Engineer: The target is a bacterial methylase-associated X1 domain-containing protein.

Target sequence: MKDPYNRKYRIYAFNCNNPPGGRPINEYKIVLNVGQEQGKRGNFDYSDGCFPIVIGYVKQHDVFVLWDSTKHKDFGFNKNMQVKSETILRALASPTSLQKRRTWNGEETIIAARSEYLIDALNKRISLLHDEMVGE

Starting minibinder: ELLIRARLVLVRNDGDSDMARLEVEQREDSSREINRALTRAIITAIDARERGRRTLDVVRPVERRRR

The two are predicted to dock like this:
């Protein structure tokens, strides 16, 4: 990464909601799909120097949710990606709200932020990636 | 004085995908203008996909030039 102020993102954006029908009331989700054919595995596109950002938008609260794209590889068609309602609600009271979860590739940190703090959330995502690269 | 430019490219929406994809170049660490432009672009892309699944639109932020 050569220039911290000259970053290129490939944003995969989804509606993030809590649909009815038996879902725990304390969870919101997106359905991750990157355009792959049904029955095929999906991967993010890192070409052209763009870093993949997986982002959901919660219309009800005007909150963006950022997952960690580096923790999701060879995923199935229409993969559910979840975030706790608590994490979203905490973003109403602070610039960023963090949720940690365990994944196959270590710990994933999910970031939630109101739309007015979207750039702060993107910067935080990159900062967390840099911290992992330094060998924590 | 130069304007900060965010370049957004809406990638094709496939019929079975709920995904909206944008390519964004951030040239300033923080800016109210970039934050608002990016927010609007993302929300517009998500809405456009939900309304026009077969239609591709190129979404670009408004640029202003000053001396």
């Amino acid at each position: 990464m050569k220039d911290p102020y000259n970053r290129k993102y490939r944003i995969y954006a989804f509606n993030c909601n809590n649909p009815p029908g038996g879902r725990p009331i304390n969870e919101y989700k997106i359905v991750l799909n990157v355009g792959q054919e049904q029955g095929k595995r999906g991967n993010f596109d890192y070409s052209d120097g763009c870093f993949p950002i997986v982002i959901g938008y919660v219309k009800q609260h005007d909150v963006f949710v950022l997952w960690d794209s580096t923790k999701h590889k060879d995923f199935g068609f229409n993969k559910n990606m979840q975030v706790k309602s608590e994490t979203i609600l905490r973003a109403l009271a602070s610039p960023t709200s963090l949720q940690k979860r365990r994944t196959w590739n270590g710990e994933e940190t999910i970031i939630a932020a109101r739309s007015e703090y979207l750039i702060d959330a993107l910067n935080k995502r990159i900062s967390l990636l840099h911290d992992e690269m330094v060998g924590e | 004085e130069l304007l900060i430019r965010a370049r957004l490219v809406l990638v094709r929406n496939d019929g079975d995908s709920d995904m909206a994809r944008l390519e964004v170049e951030q040239r300033e660490d923080s800016s109210r203008e970039i934050n608002r432009a990016l927010t609007r672009a993302i929300i517009t892309a998500i809405d456009a996909r939900e309304r026009g699944r077969r239609t591709l639109d190129v979404v670009r932020p408004v640029e202003r030039r000053r001396r």

Analyst: All structures and binding effects here are computed predictions, not measurements.

Engineer: The first step is V24K/E50K. Binder Val24 pairs backbones with target Tyr9 and rests against Ile11, while binder Glu50 bonds to target Asn15 and Lys59. What happens?

Analyst: It ranks far worse, with no reliable placement on the target. Lysine may disrupt a hydrophobic contact at 24 or repel target Lys59 from 50.

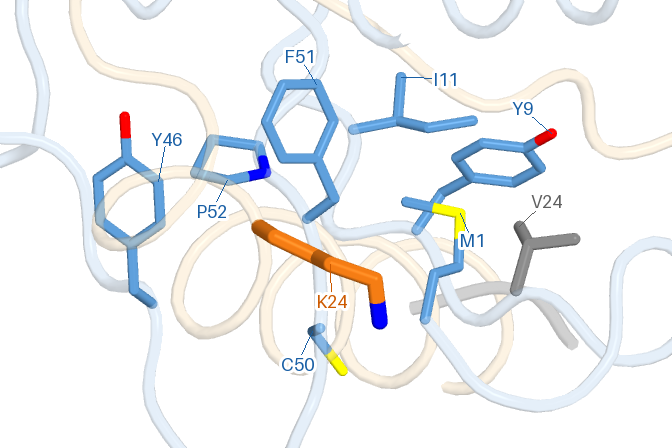
V24K laid onto the earlier pose near target Tyr9 and Ile11, with the old side chain gray, the new one orange and target residues blue. In every panel, a dashed line is a polar contact in that particular model; the discussion ignores those that don't recur across predictions.

Engineer: Back on the starting design, L22M/T39I? Binder Leu22 pairs with target Ile11, and Thr39, in the binder's helix, meets target Phe64 and hydrogen-bonds to Ser115's backbone.

Analyst: A large predicted loss, and the docking becomes uncertain. Isoleucine lacks threonine's hydrogen-bonding hydroxyl, though the flexible methionine could also be responsible.

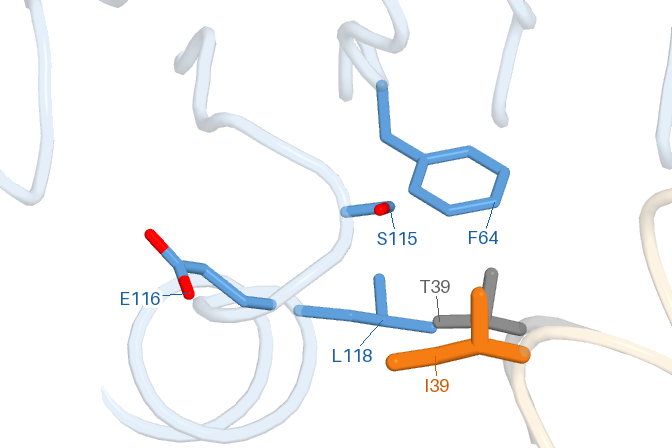
T39I beside target Phe64 and Ser115.

Engineer: What about D18V/D47E/E50L? Binder Asp18 grazes target Ala13 and Phe14, Asp47 grazes target Lys59, and Glu50 holds target Asn15 and Lys59.

Analyst: This ranks better and becomes the incumbent. Binder Val18 lies against target Asn15, and the backbones of binder Val18 and Asp16 both bond to it. Leu50 gives up its polar contacts, but the longer Glu47 takes over the salt bridge to target Lys59. No swap can be credited alone.

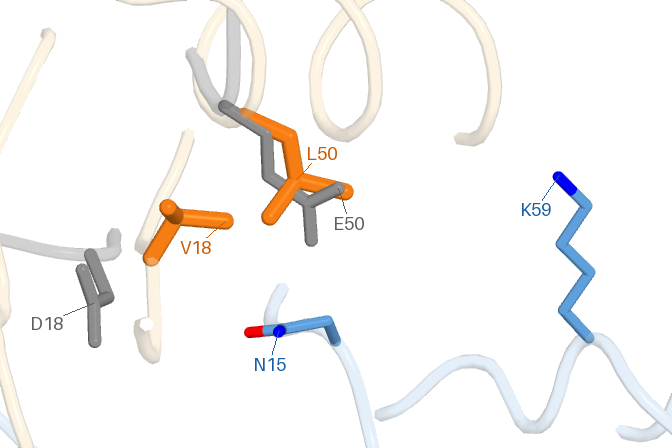
D18V and E50L with target Asn15 and Lys59.

Engineer: Next is L8F/M19L/N35V. Binder Leu8 has no regular partner, and Met19 covers target Tyr12, Phe14 and Val34. Asn35, in the helix, hydrogen-bonds to the backbone of target Ser115, Glu116, Leu118 and Ile119.

Analyst: It comes out far behind in the prediction. Binder Phe8 stays clear of the target and Leu19 keeps the same neighbors, but Val35 loses all those hydrogen bonds. That makes the missing amide the likeliest cause.

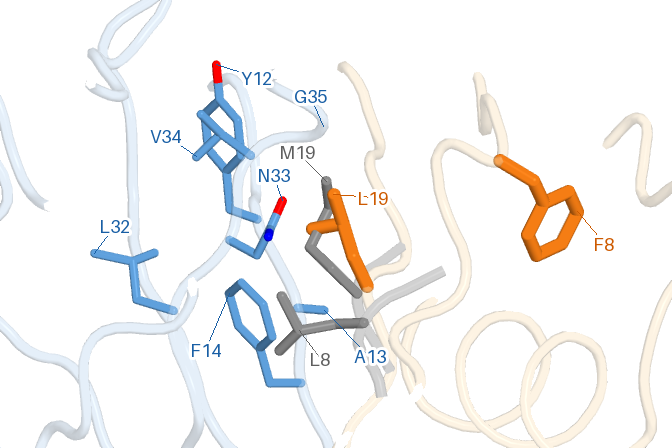
M19L and L8F, with target Tyr12, Phe14 and Val34.

Engineer: And S17T/A20L/I42V? Binder Ser17 touches target Val31, Ala20 pairs backbones with target Ala13, and Ile42 sits against target Ile11 and Phe64.

Analyst: The set is computed to be strongly unfavorable. Binder Thr17 leaves target Val31, Leu20 loses the pairing, and Val42 keeps only target Phe64. Leucine may crowd the paired strands while valine underfills a hydrophobic patch.

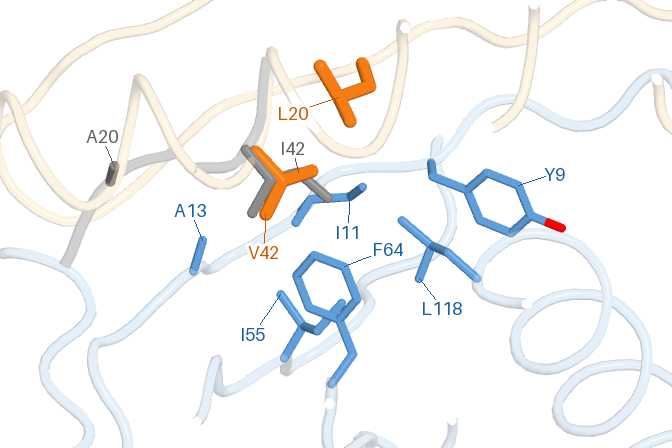
I42V and A20L near target Ile11, Ala13 and Phe64.

Engineer: How does Q26I/N35I fare? Binder Gln26 bonds backbone to backbone with target Asn6 and Arg7, and Asn35 holds the target backbone around Glu116.

Analyst: It ranks worse. Binder Ile26 keeps the bond to target Arg7 and meets Tyr9 and Ile119, but Ile35 makes no hydrogen bonds. As with valine, hydrophobic contact at 35 seems a poor substitute for the amide.

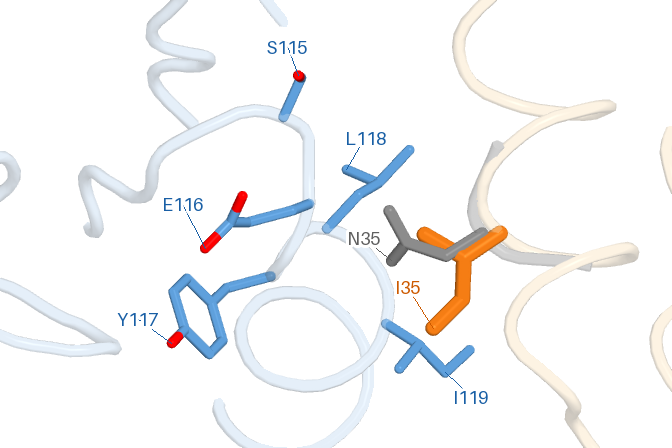
N35I beside target Ser115, Glu116, Leu118 and Ile119.

Engineer: What of V24N/E28L? Binder Val24 lies along target Tyr9 and Ile11, and the loop residue Glu28 only brushes target Tyr5.

Analyst: The predicted loss is large. The binder docks differently, and neither new residue finds a lasting partner. Since Glu28 had so little contact, I suspect the polar side chain at 24.

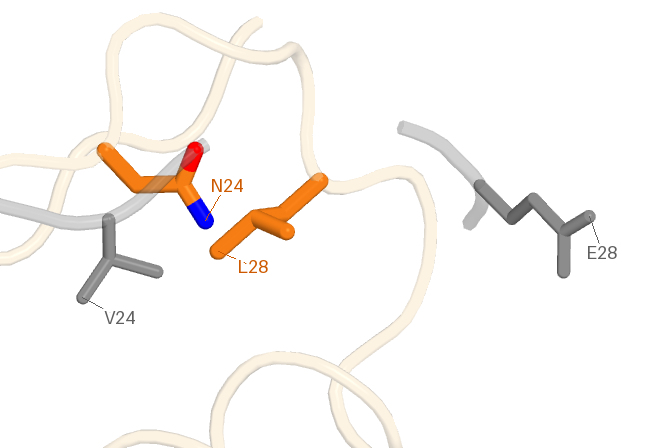
V24N and E28L with the old binder laid onto the new pose, and no target residue close enough to draw.

Engineer: Consider R21I/R27I. Binder Arg21 lies across target Tyr12 and Arg10, despite the latter's like charge, and Arg27 bonds to target Tyr5's backbone.

Analyst: That comes out behind in the prediction. Binder Ile21 keeps both neighbors, while Ile27 trades its backbone bond for contact with target Ile119. Any relief from charge repulsion apparently fails to cover the losses.

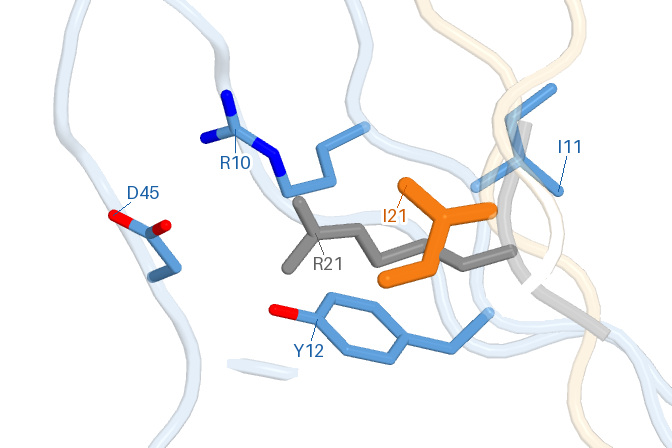
R21I beside target Arg10 and Tyr12.

Engineer: Then L8M/L38I? Binder Leu8 is off the interface, and Leu38 leans on target Leu118.

Analyst: It ranks about level, so the incumbent stays. Binder Met8 finds no partner and Ile38 still meets target Leu118, suggesting that this contact tolerates either branched shape.

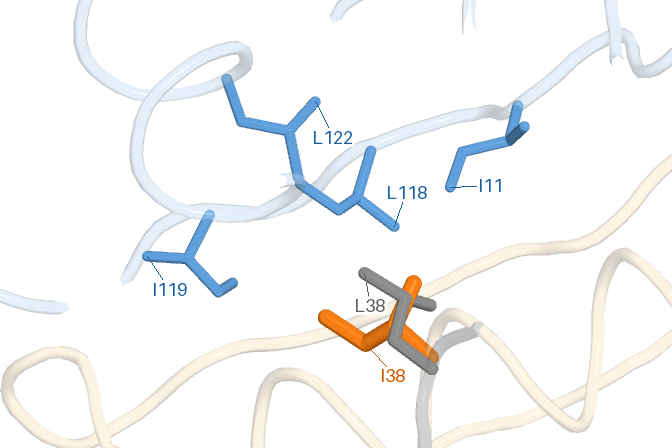
L38I near target Ile11 and Leu118.

Engineer: What does R21F/E23K do? Binder Arg21 covers target Arg10 and Tyr12, and Glu23 forms a salt bridge with that same Arg10.

Analyst: It is computed to be unfavorable. The binder shifts, with Phe21 against target Lys8, Lys23 just grazing target Asn6, and the backbone bonds to target Asn15 gone. Reversing the charge opposite target Arg10 plausibly helps dislodge the strand.

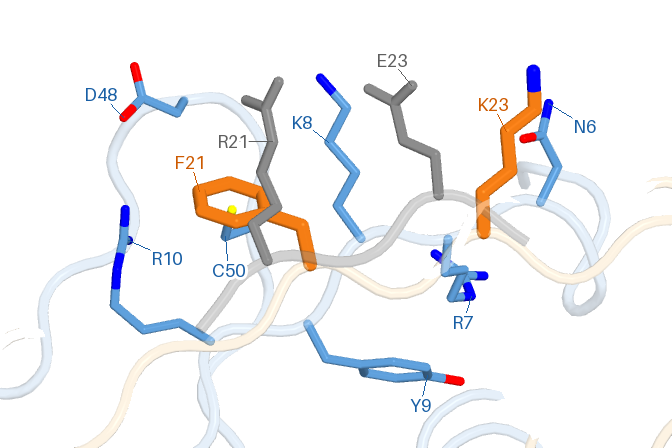
R21F and E23K near target Asn6, Lys8 and Arg10, with the old binder laid onto the new pose.

Engineer: And S17R/V24A/Q26E? Binder Ser17 touches target Val31, Val24 meets target Tyr9 and Ile11, and Gln26 pairs with target Asn6 and Arg7.

Analyst: A predicted loss, with a shifted pose. Binder Arg17 meets target Asn33, while Ala24 and Glu26 lose their backbone pairing. Lysine, asparagine and alanine at 24 all appear in losing designs, which suggests valine's hydrophobic, strand-favoring shape matters, though none is tested alone.

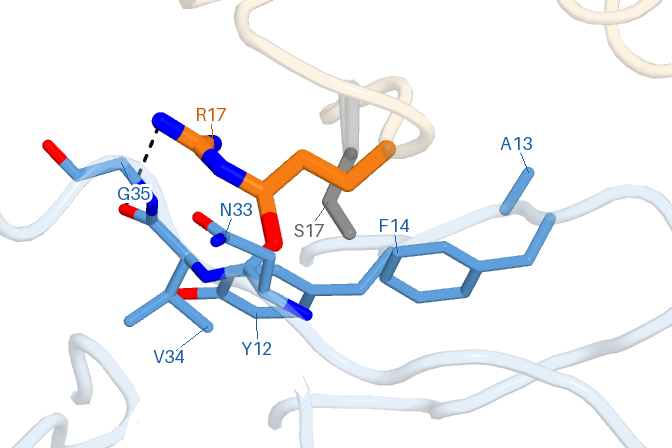
S17R near target Asn33 and Val34, with the old binder laid onto the new pose.

Engineer: Now E23D/T39R. Binder Glu23 pairs its charge with target Arg10, and Thr39 contacts target Phe64 and Ser115.

Analyst: A predicted gain, making this the incumbent. Binder Asp23 keeps the salt bridge. Arg39 still meets target Phe64 and hydrogen-bonds to Ser115, so position 39 may want a hydrogen-bond donor, which isoleucine is not. Elsewhere, binder Arg12 gains bonds to the backbone of target Gly35 and Gln36. The two swaps' shares cannot be separated.

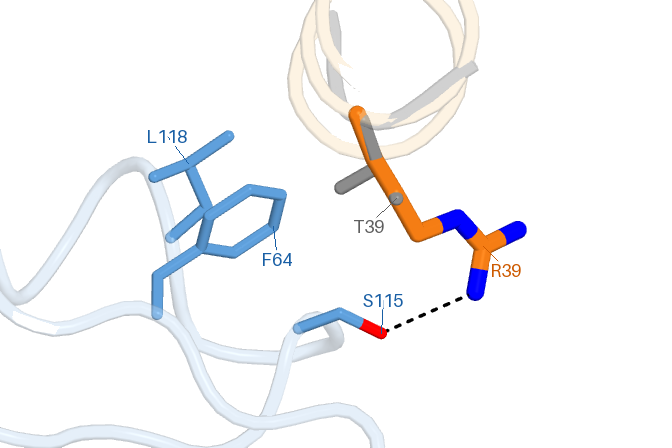
T39R with target Phe64, Ser115 and Leu118.

Engineer: From there, L10Q/Q26P? Binder Leu10 skims target Gly35, and Gln26 now touches target Tyr5 while pairing with Arg7.

Analyst: It ranks worse. Binder Gln10 remains marginal, and Pro26 meets target Tyr9 but loses the pairing, probably because proline has no backbone NH to donate. Binder Arg12 also lets go of target Gly35.

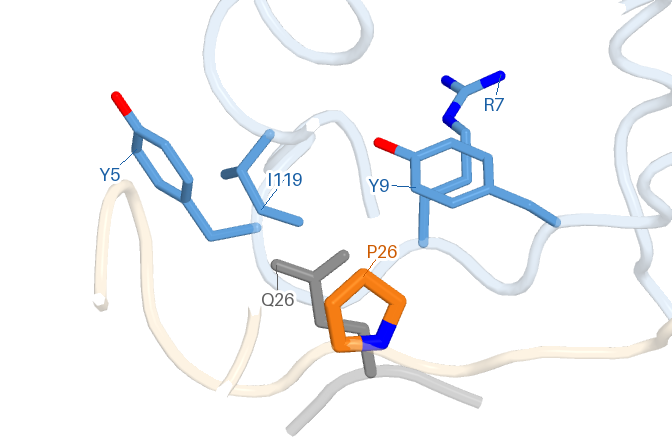
Q26P among target Tyr5, Arg7 and Tyr9.

Engineer: What about E28Q/I46L? Binder Glu28 brushes target Tyr5, and Ile46, in the helix, covers target Ala13, Phe14 and Asn15.

Analyst: The pair comes out behind in the prediction. Binder Gln28 changes little, but Leu46 loses target Asn15, as does binder Asp16. Isoleucine's branching may fit this spot better.

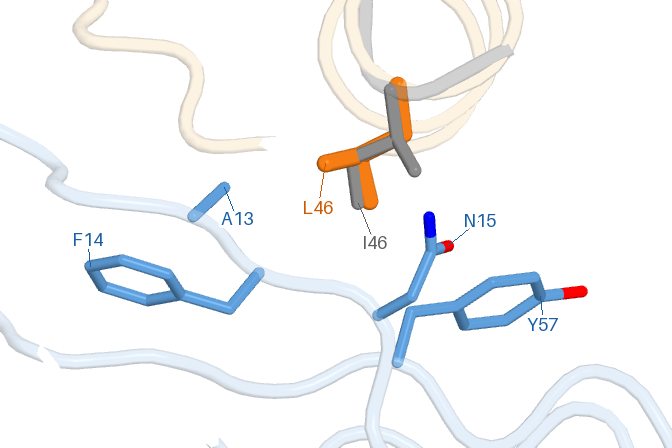
I46L beside target Ala13, Phe14 and Asn15.

Engineer: And Q26P/I43V? Binder Gln26 meets target Tyr5 and Arg7, and Ile43 spans target Tyr57 and Phe64.

Analyst: This is computed to be unfavorable. Binder Pro26 touches target Tyr9 and Ile119 without pairing, and the shorter Val43 reaches only target Tyr57. Binder Arg39 gains bonds to target Tyr57 and Asp62, apparently too little to compensate.

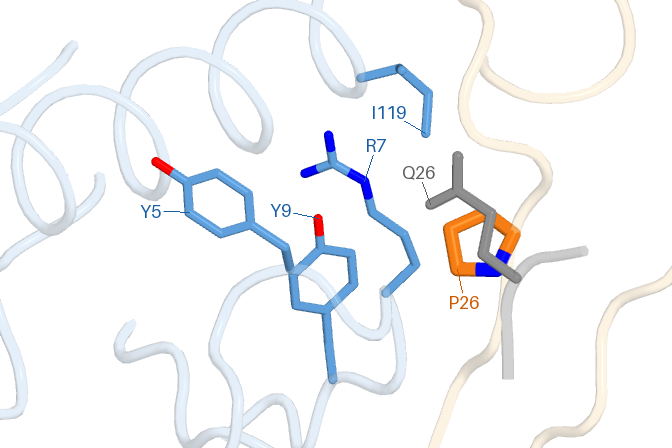
Q26P with target Arg7, Tyr9 and Ile119.

Engineer: Next, L10Q/R21K/R40A. Binder Leu10 skims target Gly35, and Arg40 has no regular partner. Arg21 covers target Arg10 and Tyr12, and now also forms a salt bridge with Asp45.

Analyst: It ranks worse. Binder Gln10 and Ala40 make little or no contact, and Lys21 keeps its two neighbors but misses target Asp45. Arginine's longer reach may matter, although Gln10 also appears in an earlier losing design.

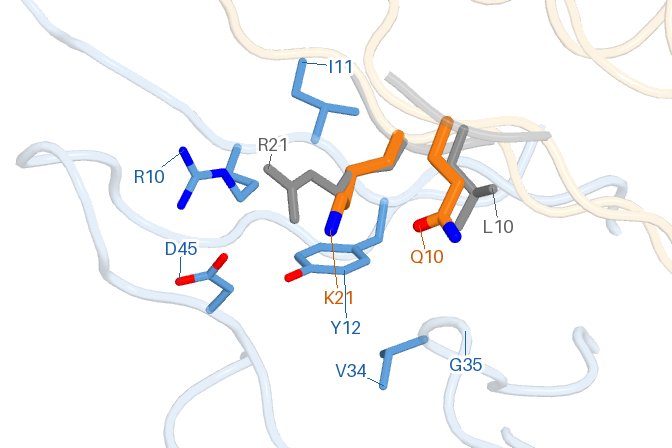
R21K and L10Q near target Arg10, Tyr12, Gly35 and Asp45.

Engineer: How about D14V/S31P? Binder Asp14 hydrogen-bonds to target Asn78, and the loop residue Ser31 has no lasting contact.

Analyst: The prediction is essentially unchanged, and the incumbent stays. Binder Val14 rests on target Phe77 instead, and Pro31 grazes target Ile119. New hydrophobic contact may offset the lost hydrogen bonds.

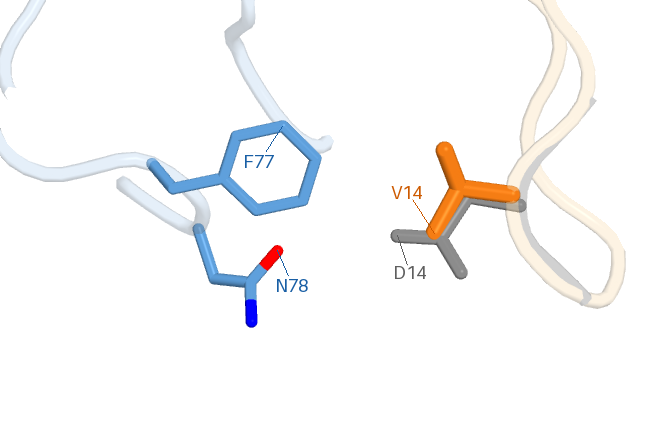
D14V beside target Phe77 and Asn78.

Engineer: What happens with R12T/I42L? Binder Arg12 bonds to the backbone of target Gly35 and Gln36 and touches Phe77, while Ile42 sits against target Ile11 and Phe64.

Analyst: A predicted loss. Binder Leu42 keeps both partners, but Thr12 loses all of arginine's. Threonine is probably too short to reach that target loop.

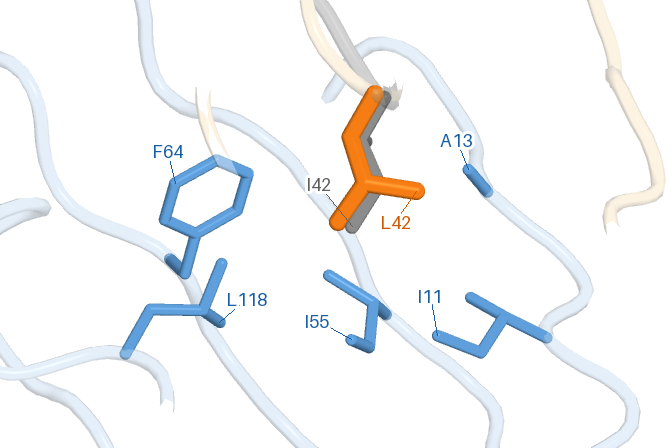
I42L near target Ile11 and Phe64.

Engineer: And S17N/Q26P/A37L? Binder Ser17 touches target Val31, Gln26 meets target Tyr5 and Arg7, and Ala37 is off the interface.

Analyst: It comes out behind in the prediction. Binder Asn17 keeps target Val31, Leu37 finds no partner, and Pro26 again meets target Tyr9 without pairing. Every step containing Q26P loses ground and weakens binder Arg12's hold, making proline the common suspect.

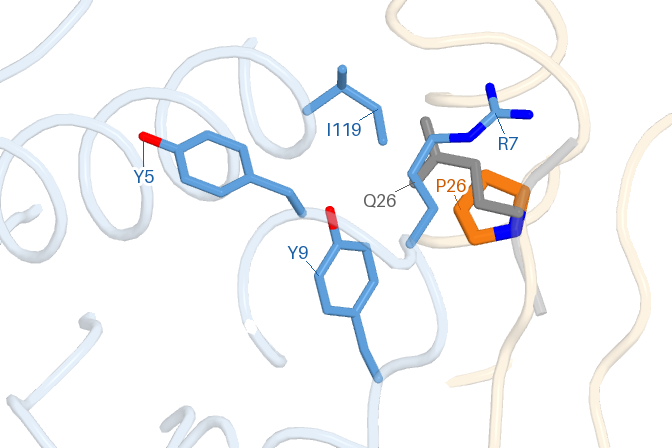
Q26P near target Tyr5, Arg7 and Tyr9.

Engineer: Which design is best overall?

Analyst: The incumbent carrying D18V/E23D/T39R/D47E/E50L, which ranks far better than the start and has a confidently predicted interface.

Final sequence: ELLIRARLVLVRNDGDSVMARLDVEQREDSSREINRALRRAIITAIEARLRGRRTLDVVRPVERRRR

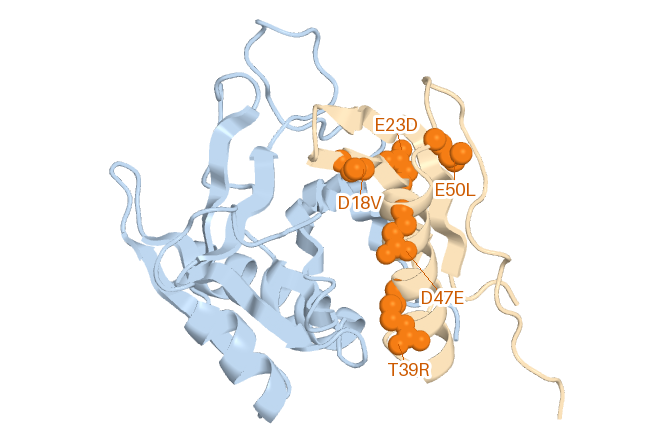
The final complex, with the target pale blue, the binder pale orange and side chains that differ from the start as orange spheres.

Engineer: What does this target want from a binder?

Analyst: The predictions favor a strand that extends the target's sheet, with binder Ala20, Leu22, Val24 and Gln26 pairing with target Ala13, Ile11, Tyr9 and Arg7. They favor a small residue at 20, valine at 24, an acid at 23 facing target Arg10, and arginine at 21 reaching target Asp45.

On the binder's helix, they favor Asn35's amide against the target backbone around Glu116, a hydrogen-bond donor such as arginine at 39, and isoleucines at 42, 43 and 46 over the patch around target Ile11, Phe64, Tyr57 and Phe14. At the edges, binder Glu47 meets target Lys59, Val18 meets target Asn15, and Arg12 reaches target Gly35.

They disfavor proline at binder position 26, polar or smaller residues at 24, a positive charge at 23, hydrophobic replacements at 35, and shortening the helix's isoleucines. Because every step combines swaps, each single-position preference remains an inference.